The target was glycosyltransferase family protein 64 C3 from Arabidopsis thaliana. Its binding site combined helices rich in charged residues with neighbouring loops and strands.

Target sequence: DPDPCDATNQREFQKLRSDQITVLINGYSEYRIPLLQTIVASYSSSSIVSSILVLWGNPSTPDQLLDQLYQNLTQYSPGSASISLIQQSSSSLNARFLPRSSVDTRAVLICDDDVEIDQRSLEFAFSVWKSNPDRLVGTFVRSHGFDLQGKEWIYTVHPDKYSIVLTKFMMMKQDYLFEYSCKGGVEMEEMRMIVDQMRNCEDILMNFVAADRLRAGPIMVGAERVRDWGDARNEEVEERVRDVGLSSRRVEHRKRRGNCIREFHRVMGKMPLMYSYGKVVNSVGEQGLCRKAGKLVFCDRD

Starting nanobody sequence: QVQLQESGGGLVQPGGSLRLSCAASGFTFSDYMMSWVRQAPGEGREWVSSISGSGGWTFYADSVKGRFTIARDNVKNTLYLLMDSLKSDDTAVYYCARELFEDADHEGFADHWGQGTQVTVSS

The two are predicted to dock like this:
Amino acid sequence: DPDPCDATNQREFQKLRSDQITVLINGYSEYRIPLLQTIVASYSSSSIVSSILVLWGNPSTPDQLLDQLYQNLTQYSPGSASISLIQQSSSSLNARFLPRSSVDTRAVLICDDDVEIDQRSLEFAFSVWKSNPDRLVGTFVRSHGFDLQGKEWIYTVHPDKYSIVLTKFMMMKQDYLFEYSCKGGVEMEEMRMIVDQMRNCEDILMNFVAADRLRAGPIMVGAERVRDWGDARNEEVEERVRDVGLSSRRVEHRKRRGNCIREFHRVMGKMPLMYSYGKVVNSVGEQGLCRKAGKLVFCDRD
Amino acid sequence: QVQLQESGGGLVQPGGSLRLSCAASGFTFSDYMMSWVRQAPGEGREWVSSISGSGGWTFYADSVKGRFTIARDNVKNTLYLLMDSLKSDDTAVYYCARELFEDADHEGFADHWGQGTQVTVSS
């Protein structure tokens, strides 16, 4: 689209498809193309997926490889979803949230090229989203917090609450694409620039946008089968991605994302993130079930 | 074609100083966060420092904080690491790296690396 912020790209919610979703999946690493193809094939087989847009952000990828990728995506994806491969005009992480005229569904799924979620869980997430269309709905969550000793906002994990859904799997109202990319004036321009400078934190910024607009936190949903190939803590990741000593880097990653939270707070002049509690799961069982030694048992049982 | 070429390594006494340089070409240097990563003999790679595209944000591993300074010159397309108060533990091959995007909690990875420059801290 020549102007993604053209008003014709912002269609009325009620005129958009309510029965299906559009998947927006980032790709960058040529190494991960086989995994990307697997994920696209999996999502394309679900009847709730209208289209999949693969957003290719690596400007160095040869055209011949992109042609082959497109052929593989369409050949090996058995469902009825339309599949597009889009060479992005920039390597900016903000570009994953650009509005697109081809998106004709109320919901979009923002996801990464190294996270696998099963079909039943994808469909369950959509069911939860349909009941909560203004909320961000996802399977991976984190929190903001206030460090009393340092007197500053931080990026962290709380055991009993969360405020941030990760773009590993983030289902949302398509309107948020316009809110993020096209609105908010100079404040949003500065915050998008911070994302570009950090080459990080676009997911956090989207959470700020949604929380500020809605005045409510996101919703975490459970998934039956999740594989996160990008998480170095998983044993199967070692052969594909291991190249850098990881412990000092993980701490720095959290500090860097904390810097983003502090900068977004500074620019906006407020902290719009709100906590949510609890996880929605696709299970109707007796109350009081707990996970012990990998099994579901009653919480009062030893 | 993305190219990164390190220089400035050498032999130095404990407590000494060195300045490493990394010449970059084949991409818009100021658009990318850049890193220094080091590898001591028989060990895995260790992240040392990163700097944002504009130079406005710098990050350091705890092991080098206060002793090393990362800098960049976006006119000359050059990344620097000023190393002061060097210790024997700093002996390693130092690599210049262009950081890949860090999306949602994925480990930061570089998509291009230099060939490395040896720093040896020995009496």

Numbering is sequential along each chain and follows no antibody scheme. All structures and binding outcomes here were predictions, with no experimental measurements behind them.

At the start, binder Met33, Trp57 and Phe59 gathered around target Met198, while acidic CDR3 residues paired with target arginines. This design served as the reference until a better variant replaced it, and each round was built on, and compared with, the reference of the moment.

In round 1, M33Q was predicted to diminish binding sharply. The CDR1 methionine had rested against target Met198, and a polar amide probably suited that nonpolar neighbour poorly. The variant could not be placed reliably on the target, so its contacts were unknown.

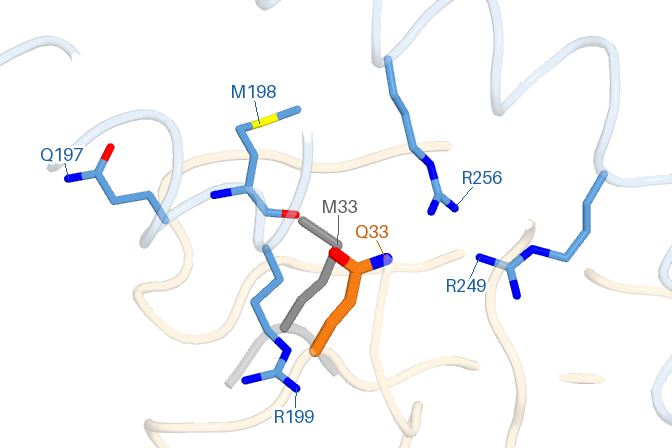
M33Q near target Gln197, Met198 and Arg199, with the old side chain in gray, the new one in orange and target residues in blue. Each close-up shows one of several predicted models, with close polar atoms joined by dashes; only those that persist from model to model count as bonds in the text.

Round 2 tested M33W, and predicted affinity was far higher. Binder Trp33 kept the contact with target Met198, reached Arg199 and Arg256, and hydrogen-bonded to the Gln197 backbone as the pose shifted. An indole offers both a broad face and an NH donor, which may explain why it fared better than methionine or glutamine. This variant became the reference.

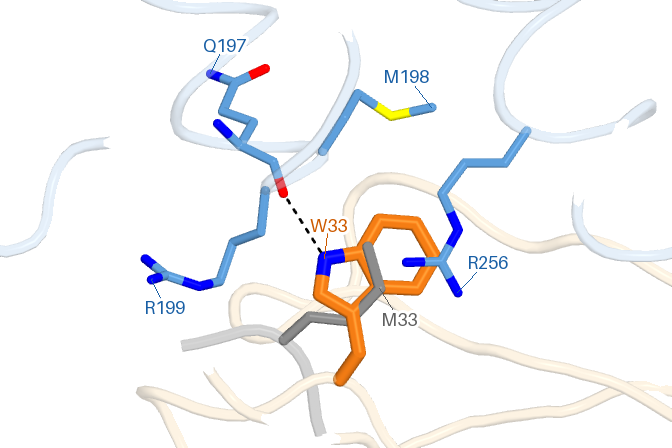
M33W with target Gln197, Met198, Arg199 and Arg256.

H106N+F109Y, in round 3, left predicted affinity about the same. Binder Tyr109 added a hydrogen bond to target His253, but position 106 lost one to target Asp114 and lay against Gly230 instead. The changes may have offset each other, and neither was kept.

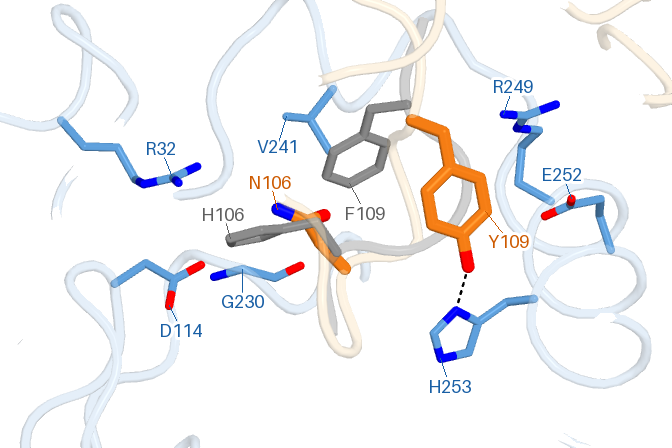
H106N+F109Y with target Asp114, Gly230, Arg249 and His253.

In round 4, E102I made no appreciable difference to predicted binding. The binder's glutamate had only grazed target Tyr28 and Leu93, whereas isoleucine settled against both. Closer nonpolar contact brought no evident benefit, and the reference stood.

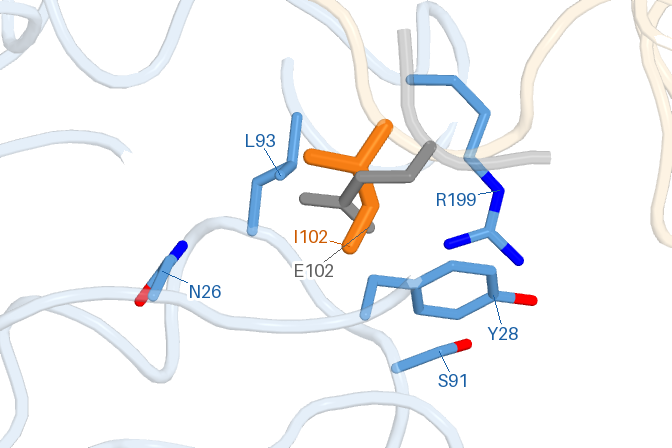
E102I with target Asn26, Tyr28, Leu93 and Arg199.

Round 5 introduced F109W+A110F, which was predicted to boost binding. Binder Trp109 retained the contact with target Arg249 and extended to Val244 and Glu252. Binder position 110 exchanged a backbone hydrogen bond to target Asp243 for packing against Val244. Covering that valine with larger rings plausibly helped, although neither mutation was tested alone. Both were carried forward.

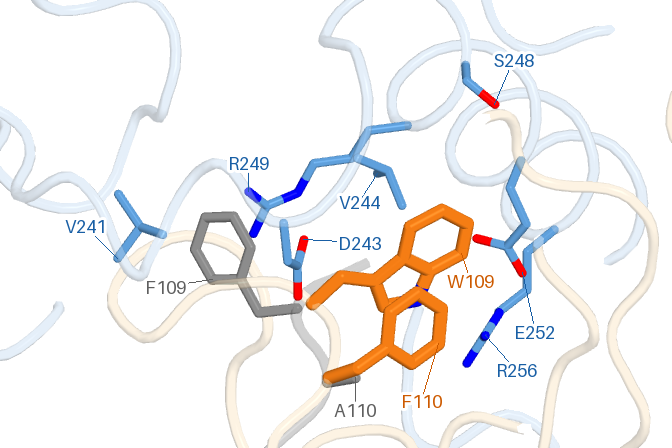
F109W+A110F with target Asp243, Val244, Arg249 and Glu252.

With A104Y+H106L in round 6, predicted affinity was essentially unchanged. Binder Tyr104 met target Arg32 and Asp112 but lost the alanine's backbone hydrogen bond to Arg249. Binder Leu106 replaced a loosely engaged histidine and leaned on target Arg250. The new packing apparently offered no net advantage, and the pair was set aside.

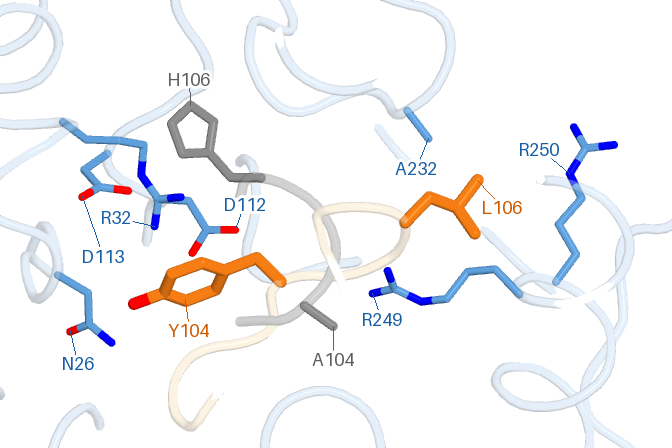
A104Y+H106L near target Arg32, Asp112, Arg249 and Arg250, with the old binder superimposed on the new pose.

Round 7 combined W33D+W57F+F101W, and predicted affinity was much lower. In a shifted pose, binder Asp33 formed a salt bridge with target Arg256 but lacked the tryptophan's contacts with Gln197, Met198 and Arg199. Binder Phe57 no longer reached target Asn259 or Glu263, while binder Trp101 kept its predecessor's packing partners. Given round 2, losing Trp33 was a likely contributor, though the mutations were not separated. None was retained.

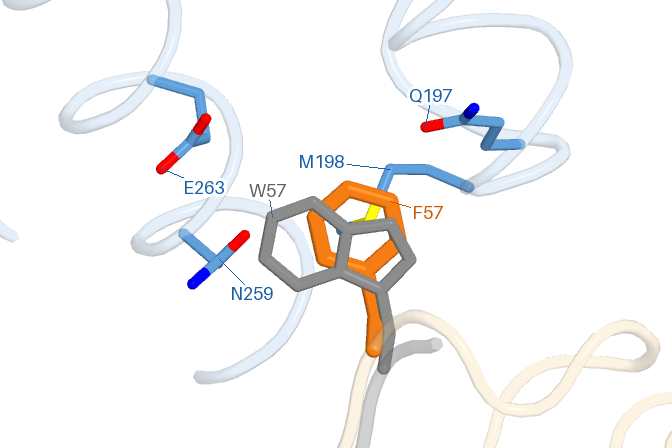
W57F with target Gln197, Met198, Asn259 and Glu263.

In round 8, W33I+E99Q+H106R was predicted to diminish binding severely, and the reference stayed. The mutations removed both the binder's Trp33 indole and the Glu99 charge that had paired with target Arg256. No dependable model of the complex emerged, so the cause remained uncertain.

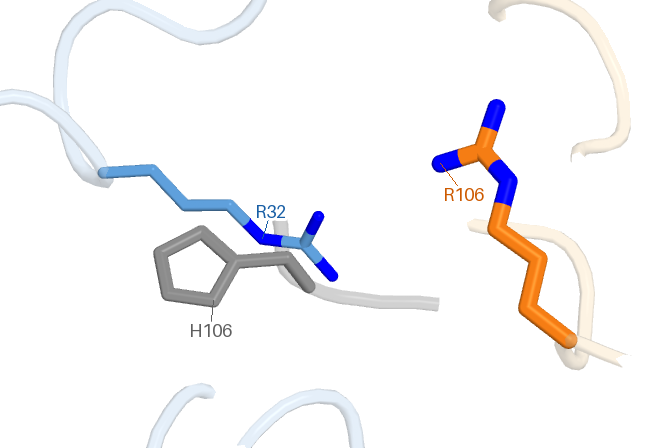
H106R near target Arg32, with the old binder overlaid on the new pose.

For S50D+A104G+H106K in round 9, predicted affinity was higher. Binder Asp50 made a salt bridge with target Arg256 despite lying near acidic Glu252. Binder Lys106 paired with target Asp112, where histidine had only brushed the surface, and binder Gly104 preserved the backbone hydrogen bond to target Arg249. Better charge pairing was a reasonable explanation for the group's effect, and all three mutations entered the reference.

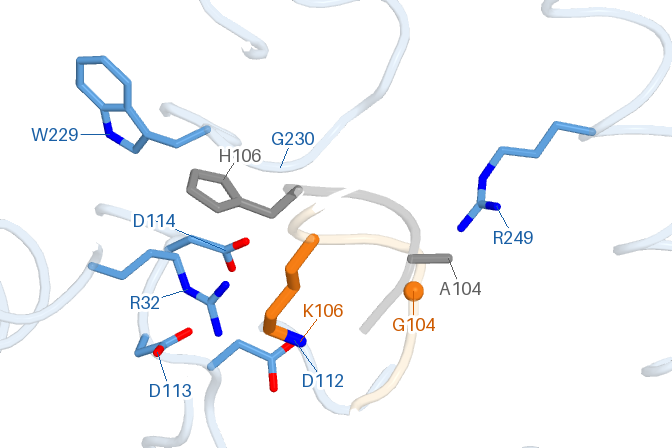
A104G+H106K with target Arg32, Asp112, Asp113, Asp114 and Arg249.

Round 10 tried W57N+D103S, and predicted affinity fell steeply. In CDR2, Trp57 had hydrogen-bonded to target Gln197 and covered Met198, Asn259 and Glu263; asparagine kept only the Met198 contact. Binder Ser103 made glancing contacts where aspartate had made no lasting ones, and the pose moved. The missing ring was the likelier cause, and both mutations were dropped.

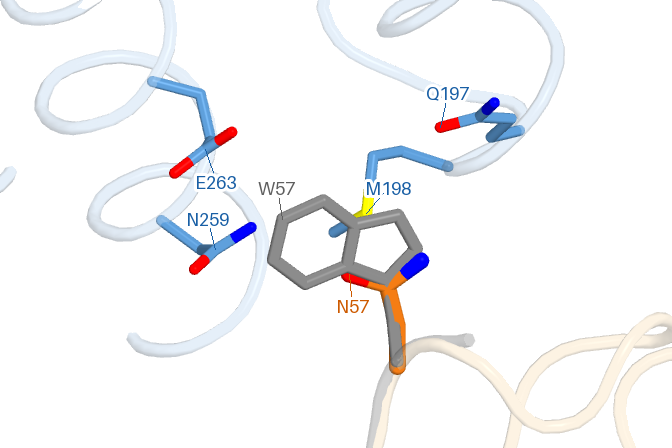
W57N with target Gln197, Met198, Asn259 and Glu263.

In round 11, D103L+E107Y left predicted binding roughly level. Binder Leu103 scarcely reached the target. Binder Tyr107 gave up the glutamate's salt bridge with target Arg32 and hydrogen bond to Ser29, while packing against Tyr31, Arg32 and Asp114. This looked like an even exchange, and the reference was retained.

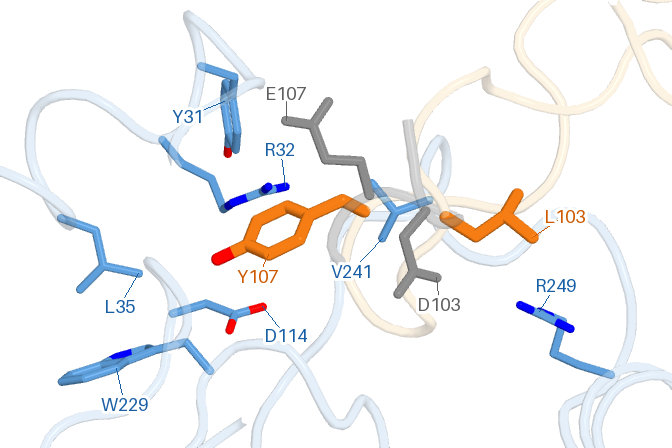
D103L+E107Y with target Tyr31, Arg32, Asp114 and Arg249.

W57Y+D103G, in round 12, was predicted to boost binding slightly. Binder Tyr57 kept an aromatic ring against target Met198 and hydrogen-bonded to Glu263 instead of Gln197. Binder Gly103 made little contact itself, but the adjacent Gly104 backbone traded target Arg249 for partners including Glu202 and Arg257. The hydroxyl, greater loop flexibility or both could have supplied the small gain. This variant became the reference.

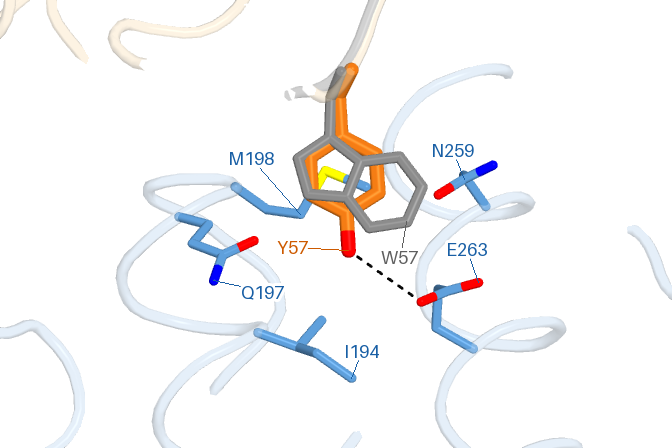
W57Y with target Ile194, Gln197, Met198 and Glu263.

Round 13 made the single mutation F59Y, and predicted affinity was lower. Binder Tyr59 hydrogen-bonded to target Asn259 but lost the phenylalanine's contact with Met198, and binder Tyr57 lost its bond to target Glu263. Accommodating the hydroxyl seemed to disturb the surrounding fit, so Phe59 stayed.

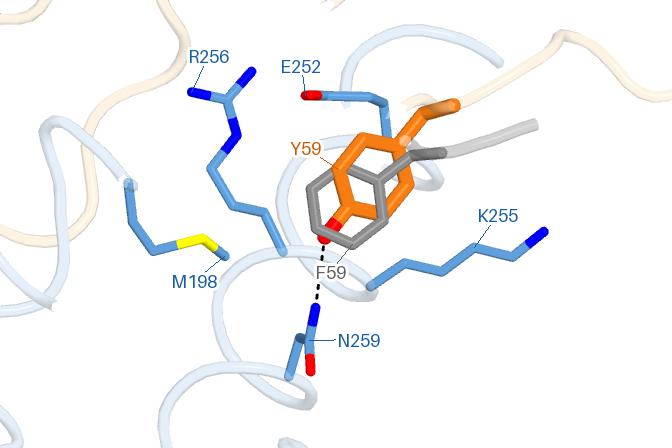
F59Y with target Met198, Lys255, Arg256 and Asn259.

In round 14, G104H had little effect on predicted affinity. The binder's glycine had formed backbone hydrogen bonds with target Asn200, Glu202 and Arg257; in a shifted pose, histidine engaged target Arg249 and His253 instead. One set of contacts apparently substituted for the other, and the mutation was not adopted.

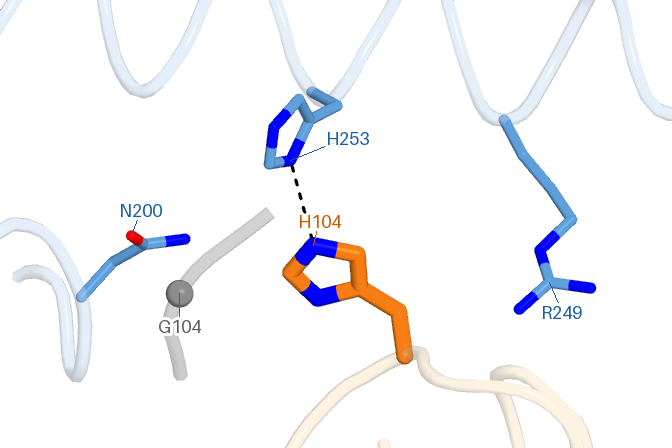
G104H near target Asn200, Arg249 and His253, with the old binder superimposed on the new pose.

The best design of the series was the round 12 reference, M33W+S50D+W57Y+D103G+A104G+H106K+F109W+A110F. Its predicted affinity was far higher than that of the start, and its interface was modelled with confidence.

Final nanobody sequence: QVQLQESGGGLVQPGGSLRLSCAASGFTFSDYWMSWVRQAPGEGREWVSDISGSGGYTFYADSVKGRFTIARDNVKNTLYLLMDSLKSDDTAVYYCARELFEGGDKEGWFDHWGQGTQVTVSS

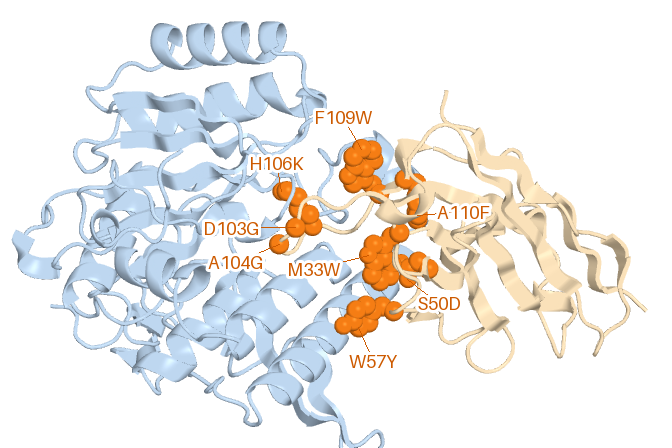
The final complex, with the target in pale blue, the binder in pale orange and side chains that differ from the start as orange spheres.

Above all, the predictions favored aromatic side chains around target Met198: tryptophan at binder position 33, the only gain traced to a single mutation, tyrosine or tryptophan at 57, and phenylalanine at 59. They also favored large rings at binder positions 109 and 110, which ended beside target Arg240 and Val244, respectively. Complementary charges completed the interface, with binder Asp50 facing target Arg256 and binder Lys106 facing target Asp112, Asp113 and Asp114. Support for these last four positions, as for the glycines at 103 and 104, came only from combined mutations.

The changes to avoid were those that put a smaller side chain at binder position 33, removed the ring at 57 or added a hydroxyl at 59. Extra nonpolar or aromatic bulk at binder positions 102, 103, 104 and 107 was tolerated in the variants tried, but brought no predicted gain.